# Side-chain substitutions in a minibinder against non-homologous end-joining factor 1

Target, non-homologous end-joining factor 1: MVLLFFAELNSRFKKYFIAFLTYNTTTKMWKTFTSDDHIYMLKVVDSDNNFEIYLSDLMTMWKCILSQEALVQKFQECNPAIEQTPEEYIQHAKNLLNEVENAEVGVICDEGPCSVRFYIKTHLATNFKFKLKLELDFAQAEEESFTEKMTVPLIQTIILLEKQQEMMRNLLLKKDRELEEYKLEKGEISRSDLITEKFNPESLIASSKTLMLNVFQNRAEDIKRKYGAIEEKVEEVEVESWNSVKRRRKIYNKETANRTKDVEIKYNGGTNIKQEN

Starting minibinder: MKFQASGKSGDENIILTVEQDDEDRDRAVILIEKDGSGPVKPLRFSLSLRIVQSILSRFGLPSEETANAKVVMSYEELIDLLDDLLEAAEEEAS

Structure prediction before any mutation:
């Protein structure tokens, strides 16, 4: 009885935990820093022979695309005393860009909002005066880049978290019901440190409201319909109200069904998770 | 000439290696590595051998061209040595 209960909980938790880890390891995370009291985010995408580097202040997006040779040249220009092989230069530059959260960083906007200069400096060791440096010039990215790389992923993450919270709420209610049946049949356990309080679903953050309602209020359903199932978004049907369609049959995300690659905004009912690989 | 120094403070262990360049006997190759840094390669720079010898001599370290030494230094002294070597290398590169 207890073993079956834990086995079922472990299986469901393990599935969501693995999906979360896979998401974090495959999507390259944004790293945040502060410059002149403004919050910035940096993302480095390392492809075959190019580095795509994105910078955002959550209002504007800039990009810097460099070949390996160009990155080596930039690093060498910033650190003229250092003598390395091209491969060693690349490794040091990557390590430097990965230390954004712990380094001296900043953004310089001298020529207006269309282009900015990013700099990063880090000490090699505690109290060491020498700093490895890298300066990169960013150009303003297209508006679609901000929506694609920032806005839509955030909305999809909120929708997913809302769903996961509801699933956990329902599971906790079910487990409490099962515990009450065992208590009625077998009595309470003697170990008081293992006894838990009855779950109160009103105790959750945003307890009686969805996460989307807390942010978007009366627009939440329209936004969930538009972005909650990528393949469900057949295209911009400018005319019909999104409010007239309620079913969320395929939400997630994204390249499910392939579809699906018809993409994904429809409902995702019936779609097997294998498609998400 | 060959000289290696190490210094430790808490979890940080810094290793300095100075070696005369076989291809250019008037210069030295200097390596800085942080023990336990994983796959990251040592940071490399070069400097005139005469300047390296002058700096090592100021710190009371073996500085003769025939020297072959390994030394454990206090962390503070090692950092001061590294700062002087790198400052000189940056001045020379400019």
């Amino acid at each position: 009885m207890v073993l079956l209960f834990f086995a079922e909980l472990n299986s469901r938790f393990k599935k969501y935990f693995i999906a979360f880890l896979t998401y974090n390891t495959t999507t390259k995370m944004w790293k945040t820093f502060t410059s002149d009291d403004h919050i910035y985010m940096l993302k480095v995408v390392d492809s075959d022979n190019n580095f795509e580097i994105y910078l955002s202040d959550l209002m504007t997006m800039w990009k810097c695309i460099l070949s390996q040779e160009a990155l080596v040249q930039k690093f060498q220009e910033c650190n003229p005393a250092i003598e390395q092989t091209p491969e060693e230069y690349i490794q040091h530059a990557k390590n430097l860009l990965n230390e954004v959260e712990n380094a001296e960083v900043g953004v310089i906007c001298d020529e207006g909002p269309c282009s900015v200069r990013f700099y990063i400096k880090t000490h090699l060791a505690t109290n060491f005066k020498f700093k490895l440096k890298l300066e990169l010039d960013f150009a303003q990215a297209e508006e679609e880049s901000f929506t694609e790389k920032m806005t839509v992923p955030l909305i999809q993450t909120i929708i997913l978290l809302e769903k996961q919270q509801e699933m956990m709420r329902n599971l906790l209610l079910k487990k409490d019901r099962e515990l009450e049946e065992y208590k009625l049949e077998k009595g309470e356990i003697s170990r008081s440190d293992l006894i838990t309080e009855k779950f109160n679903p009103e105790s959750l953050i945003a307890s009686s409201k969805t996460l989307m309602l807390n942010v978007f209020q009366n627009r939440a359903e329209d936004i969930k319909r538009k972005y909650g199932a990528i393949e469900e978004k057949v295209e911009e049907v400018e005319v019909e109200s999104w409010n007239s369609v309620k079913r969320r049959r395929k939400i997630y995300n994204k390249e499910t069904a392939n579809r699906t690659k018809d993409v994904e905004i429809k409902y995702n009912g019936g779609t097997n998770i294998k498609q998400e690989n | 000439m060959k000289f290696q120094a190490s210094g430790k403070s808490g979890d940080e262990n810094i290793i300095l290696t100075v070696e005369q360049d076989d291809e250019d006997r008037d210069r030295a190759v200097i390596l800085i590595e942080k023990d336990g840094s994983g796959p990251v390669k040592p940071l490399r720079f070069s400097l005139s051998l005469r300047i390296v010898q002058s700096i090592l001599s100021r710190f009371g370290l073996p500085s003769e061209e025939t020297a072959n030494a390994k030394v454990v230094m206090s962390y503070e002294e090692l950092i001061d040595l590294l700062d002087d070597l790198l400052e000189a290398a940056e001045e020379e590169a400019s």

All structures here are computed models, so every effect on binding is a prediction, not a measurement.

## Arg44Glu/Ala89Glu

Arg44Glu/Ala89Glu is predicted to be strongly deleterious relative to the starting design, the initial template. Binder Arg44 pairs its backbone with target Glu83, hydrogen-bonds to target Gln84 and forms a salt bridge with target Glu88, while binder Ala89 only grazes target Ala81. The mutant has no reliable pose. Charge reversal beside the target's glutamates is a plausible cause, though neither substitution is tested alone.

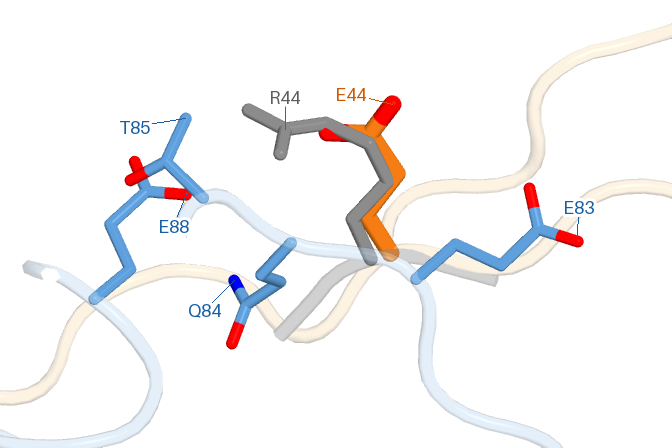
Arg44Glu, with the old side chain in gray, the new one in orange, and target Glu83, Gln84 and Glu88 in blue. Only one of the repeated predictions is pictured each time, with dashes for its possible hydrogen bonds; the text goes by what most predictions agree on, which may be fewer bonds.

## Glu12Lys/Asp83Arg

Glu12Lys/Asp83Arg is expected to hurt severely. In the template, binder Glu12 hydrogen-bonds to target Thr126, and binder Asp83 lies against target Phe128 and Lys129, bonding to the lysine's backbone. With both charges reversed, no dependable complex emerges, suggesting that this target loop prefers hydrogen-bond acceptors to long cations.

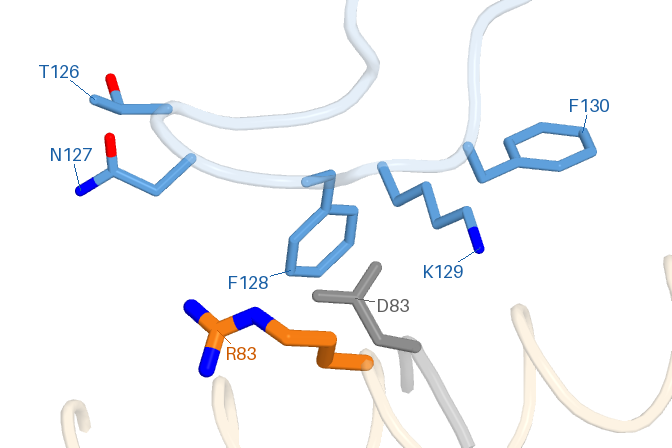
Asp83Arg beside target Thr126 through Phe130.

## Lys34Arg/Val40Asn/Leu82Glu

In silico, Lys34Arg/Val40Asn/Leu82Glu underperforms by a wide margin. Binder Lys34 and Val40 make only glancing contacts, whereas binder Leu82 rests on target Phe128. The mutant cannot be placed with confidence, perhaps because burying a carboxylate against that ring is costly.

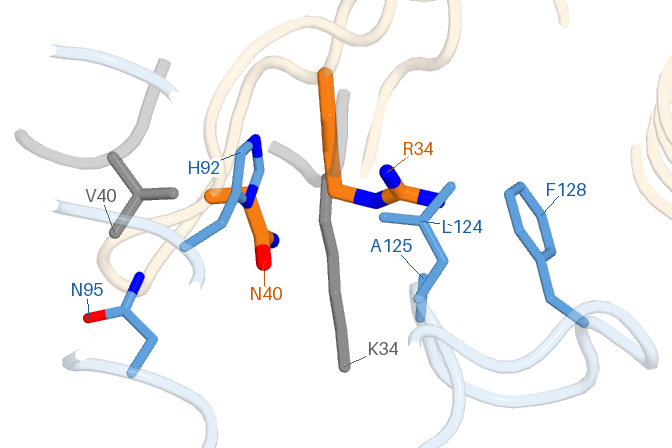
Lys34Arg and Val40Asn near target His92, Asn95 and Leu124.

## Arg44Asn/Ile79Phe

Arg44Asn/Ile79Phe is predicted to be highly deleterious. Asparagine cannot reproduce the salt bridge to target Glu88, and phenylalanine may crowd target Phe128 where binder Ile79 fits. Either could explain the lack of a credible pose.

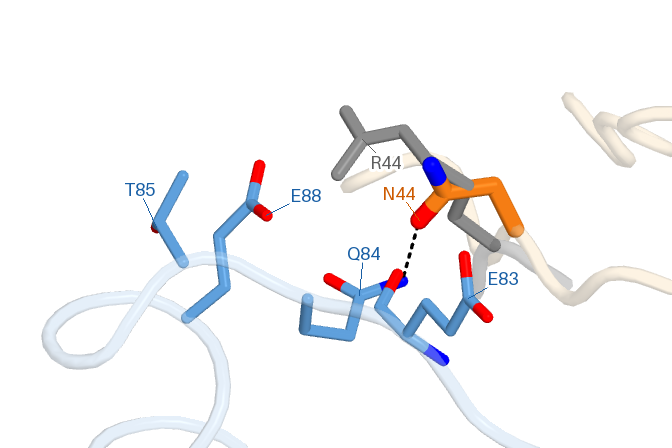
Arg44Asn beside target Glu83, Gln84 and Glu88.

## Ile79Thr/Leu86Phe

The prediction for Ile79Thr/Leu86Phe is neutral, and the template stays. Binder Thr79 only brushes target Phe128, while binder Phe86 keeps target Phe130 and exchanges Phe128 for Ala81. Elsewhere, packing is gained on target Leu124 and Thr126 but lost on Ile82, and binder Glu90 leaves target Phe130. These changes may offset one another.

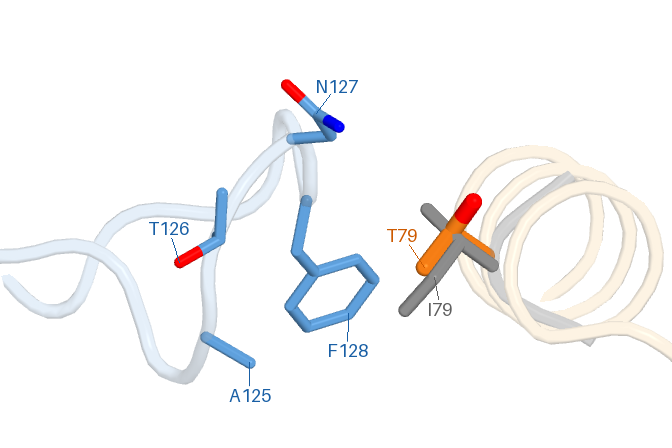
Ile79Thr beside target Thr126, Asn127 and Phe128.

## Glu12Ala/Glu90Val/Ala93Gln

Glu12Ala/Glu90Val/Ala93Gln underperforms the template in silico. Binder Ala12 loses the hydrogen bonds to target Thr126, and binder Ile14 slips off target Ala125. Binder Val90 scarcely reaches target Phe130, whereas binder Gln93 preserves packing on target Pro80 and Ala81. A looser hold on the target loop spanning Ala125 to Phe130 is the likely cost.

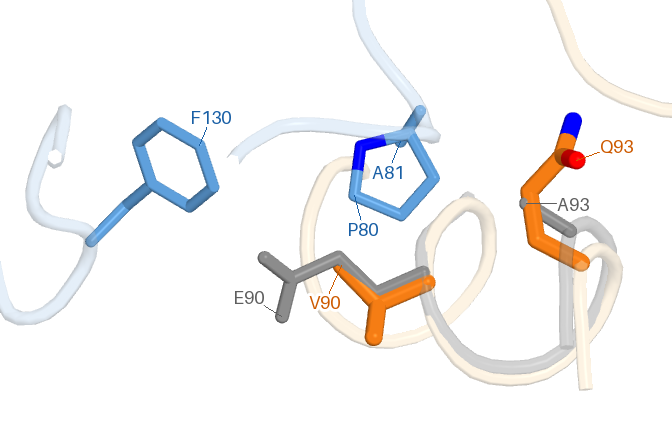
Ala93Gln and Glu90Val near target Pro80, Ala81 and Phe130.

## Arg44Pro/Ser46Arg

Arg44Pro/Ser46Arg is expected to hurt greatly. Proline has neither an amide hydrogen nor a charge: it touches target Gln84 but forfeits the backbone pairing with target Glu83 and the salt bridge to Glu88. Binder Pro42 also loses its bond to target Gln84. Binder Arg46, like the serine, bonds to target Glu83, and binder Arg27 and Phe45 gain contacts, apparently without compensating.

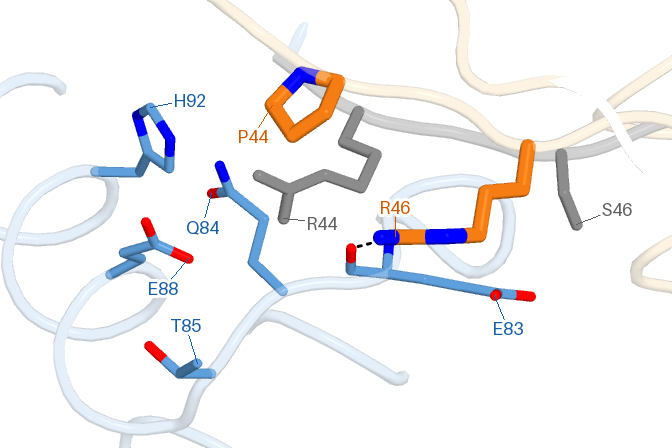
Arg44Pro and Ser46Arg beside target Glu83, Gln84 and Glu88.

## Pro42Phe/Lys70Glu

Pro42Phe/Lys70Glu is predicted to be beneficial and becomes the template. Binder Pro42 offers only a backbone hydrogen bond to target Gln84; phenylalanine packs against target Gln84, Glu88 and His92 and bonds through its backbone to His92. Binder Ile32 and Lys34 settle onto target Leu124, although binder Leu43 leaves target His92 and binder Glu12 loses its bond to the target Thr126 backbone. Binder position 70 has no persistent contact before or after, so the added ring is the likelier contributor, though it is not isolated.

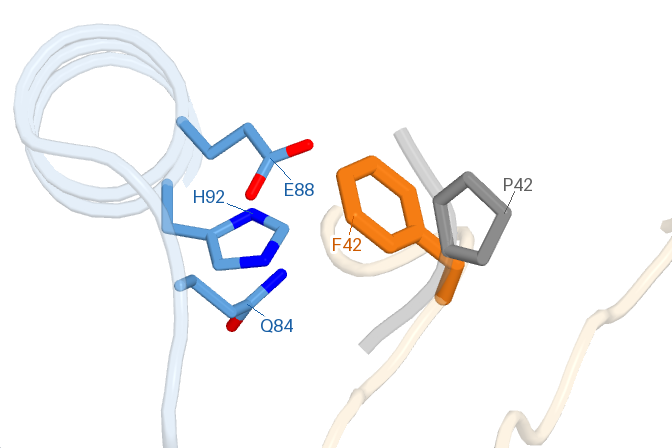
Pro42Phe beside target Gln84, Glu88 and His92.

## Glu64Asp/Thr66Asp/Asp83Glu

Glu64Asp/Thr66Asp/Asp83Glu is expected to make little difference and is not retained. Binder loop positions 64 and 66 make no lasting contact with the target. At binder position 83, glutamate reproduces aspartate's contacts with target Phe128 and Lys129, suggesting that either acid serves.

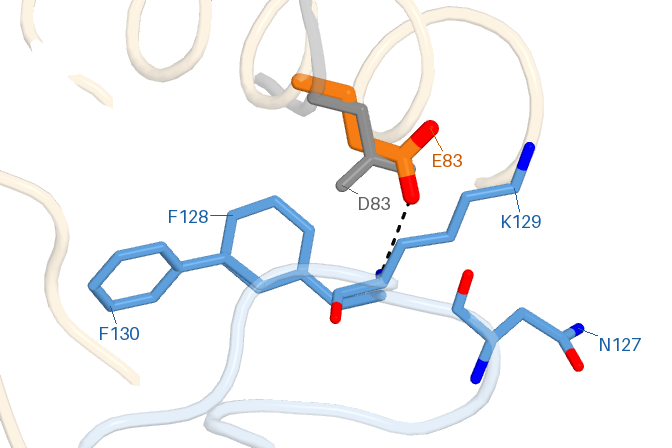
Asp83Glu beside target Phe128, Lys129 and Phe130.

## Leu43Glu/Arg44Lys/Leu82Lys

Leu43Glu/Arg44Lys/Leu82Lys underperforms drastically in silico. Binder Leu43 sits among target Ile82, Leu124, Phe130 and Leu132, and binder Leu82 covers target Phe128. The mutant yields no trustworthy pose. Charging these nonpolar sites probably matters more than the conservative Arg44Lys, but the effects cannot be separated.

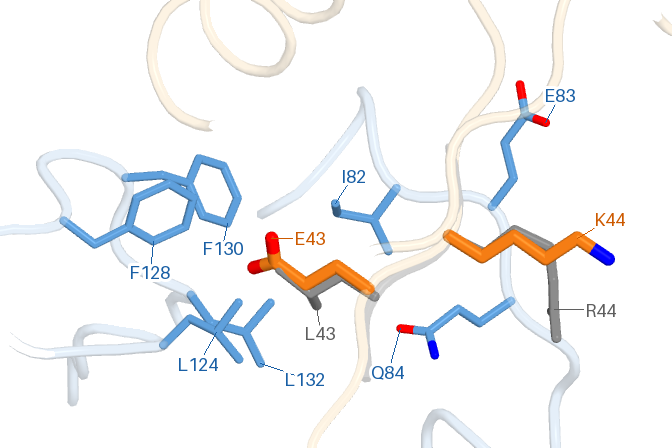
Arg44Lys and Leu43Glu, overlaid on the template's pose, near target Ile82, Glu83, Leu124, Phe130 and Leu132.

## Phe45Tyr/Glu90Asn

Phe45Tyr/Glu90Asn is predicted to be neutral, leaving the template unchanged. Tyrosine lies against target Ile82 as phenylalanine does. Binder Asn90 largely withdraws from target Phe130, a contact that may be dispensable or offset as binder Ile32 meets target Phe128 and binder Glu12 regains the target Thr126 backbone.

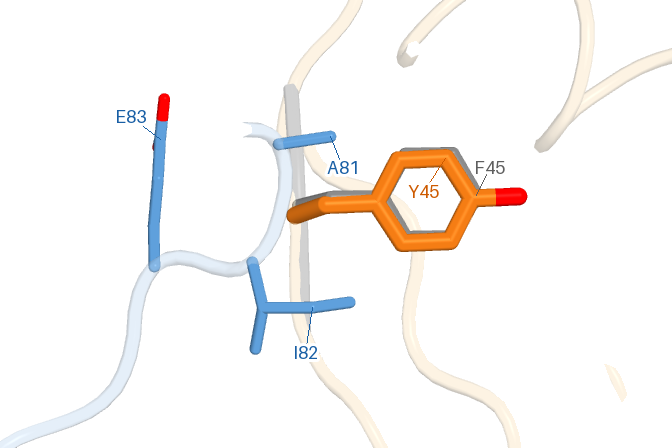
Phe45Tyr beside target Ala81, Ile82 and Glu83.

## Pro39Lys/Leu82Met

Pro39Lys/Leu82Met roughly matches the template in silico and is set aside. Like the proline, binder Lys39 contacts target Asn95 and Glu99; it loses target Leu96 but adds a backbone hydrogen bond to Glu99. Binder Met82 still covers target Phe128, consistent with a site that accepts another flexible nonpolar chain.

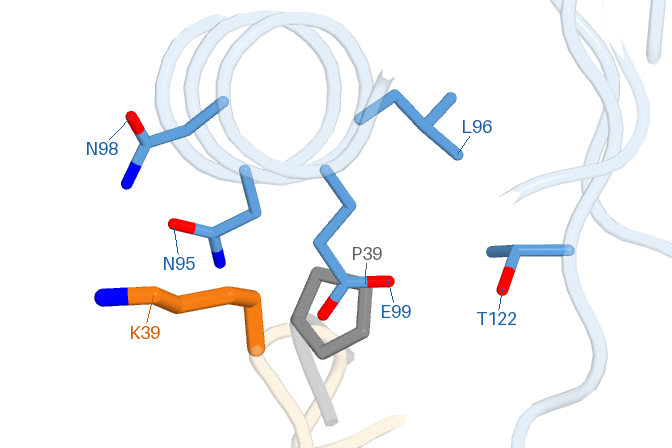
Pro39Lys near target Asn95, Leu96 and Glu99.

## Pro39Tyr/Leu86Val

Pro39Tyr/Leu86Val is expected neither to help nor to hurt, so the template stands. Binder Tyr39 trades target Leu96 for Asn98 and retains its backbone bond to target Asn95, which may explain this position's tolerance. The smaller binder Val86 still reaches target Phe128 and Phe130.

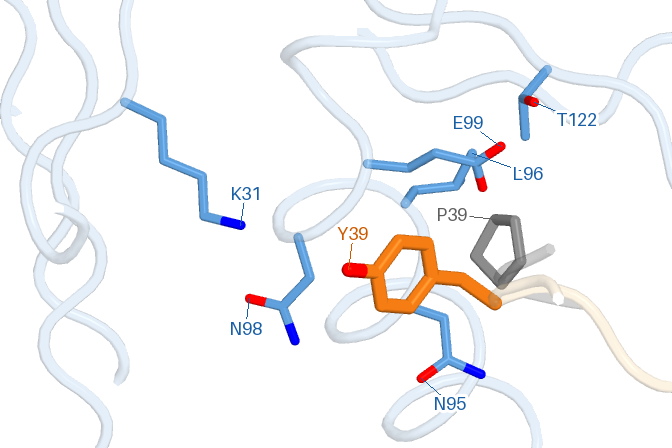
Pro39Tyr near target Asn95, Asn98 and Glu99.

## Thr17Phe/Glu33Ala/Val40Pro

Thr17Phe/Glu33Ala/Val40Pro outperforms the template in silico and replaces it. Binder Thr17 and Glu33 have no stable target contacts, but in the mutant the pose shifts and an aromatic patch near the target's N-terminus is engaged. Binder Phe17 meets target Phe6 and Phe13, while binder Ala33 and Ile15 lie against target Phe13 and Tyr16. Binder position 40 moves from target Leu124 and Leu132 to target Ala19, Phe20 and Tyr23, and binder Ile32 and Lys34 release target Leu124.

Adding a ring and removing a charge plausibly suits this face of the binder's sheet to aromatic partners, although no single substitution can be credited.

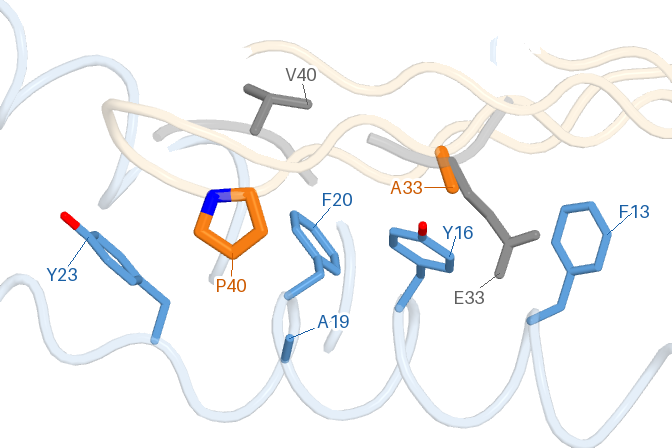
Val40Pro and Glu33Ala, with the old binder overlaid on the new pose, near target Phe13, Tyr16, Ala19, Phe20 and Tyr23.

## Leu82Arg/Leu86Ala

A strongly deleterious effect is predicted for Leu82Arg/Leu86Ala. Binder Leu82 and Leu86 cover target Phe128 and Phe130, respectively, and without them the placement becomes uncertain. Introducing a charge while trimming nonpolar surface probably undermines the helix's fit against these rings.

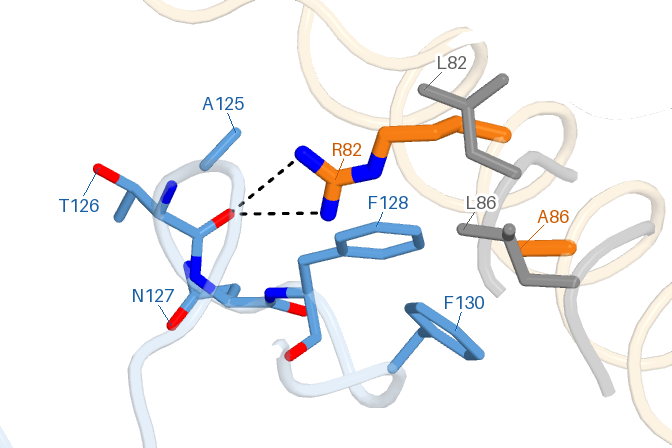
Leu82Arg and Leu86Ala near target Phe128 and Phe130.

## Phe42Gln/Leu82Ile/Ala93Gln

Phe42Gln/Leu82Ile/Ala93Gln is expected to hurt. In the current template, binder Phe42 nestles among target Tyr16, Phe17 and Phe20. Glutamine keeps the backbone bonds to target Gln84 and His92 but loses that aromatic packing. Binder Ile82 and Gln93 retain their predecessors' contacts, which points to position 42, although smaller contact changes also occur elsewhere.

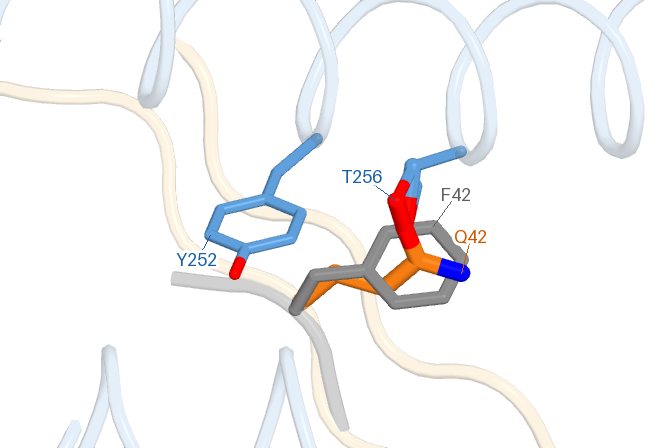
Phe42Gln, with the old binder overlaid on the new pose, shown with target Tyr252 and Thr256.

## The resulting design

The best design combines Pro42Phe/Lys70Glu with Thr17Phe/Glu33Ala/Val40Pro and far outperforms the start in silico. Its interface is confidently modeled, and binder Glu70 now forms a salt bridge with target Arg12.

Final sequence: MKFQASGKSGDENIILFVEQDDEDRDRAVILIAKDGSGPPKFLRFSLSLRIVQSILSRFGLPSEETANAEVVMSYEELIDLLDDLLEAAEEEAS

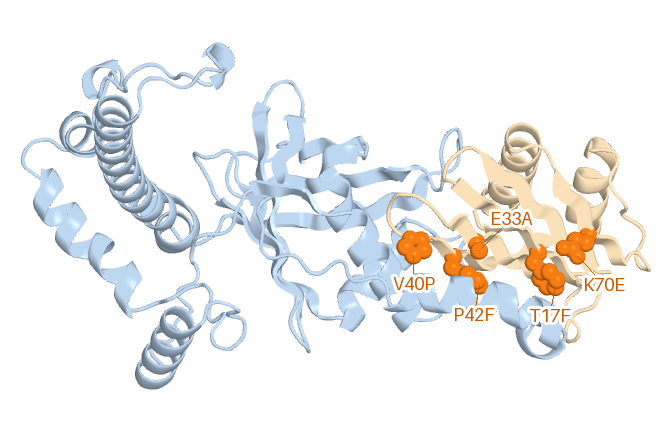
The final complex, with the target in pale blue, the binder in pale orange and side chains that differ from the start as orange spheres.

## What the target wants from a binder

The predictions favor a binder strand with an aromatic residue at 42, a leucine at 43 facing target Ile82, Leu124 and Leu132, and an arginine at 44 that pairs with the target Glu83 backbone and reaches target Glu88. They also favor nonpolar binder residues at 17, 33 and 40, opposite the target's aromatic patch from Phe6 to Tyr23.

Along the target loop from Thr126 to Phe130, the models prefer acids at binder positions 12 and 83 and hydrophobic chains at 82 and 86. Binder position 39 tolerates varied side chains, 45 accepts phenylalanine or tyrosine, and 86 accommodates different sizes.

The changes to avoid, inferred from combined substitutions, are charges at binder positions 43 or 82, charge reversal at 12 and 83, replacement of Arg44, and loss of the ring at 42.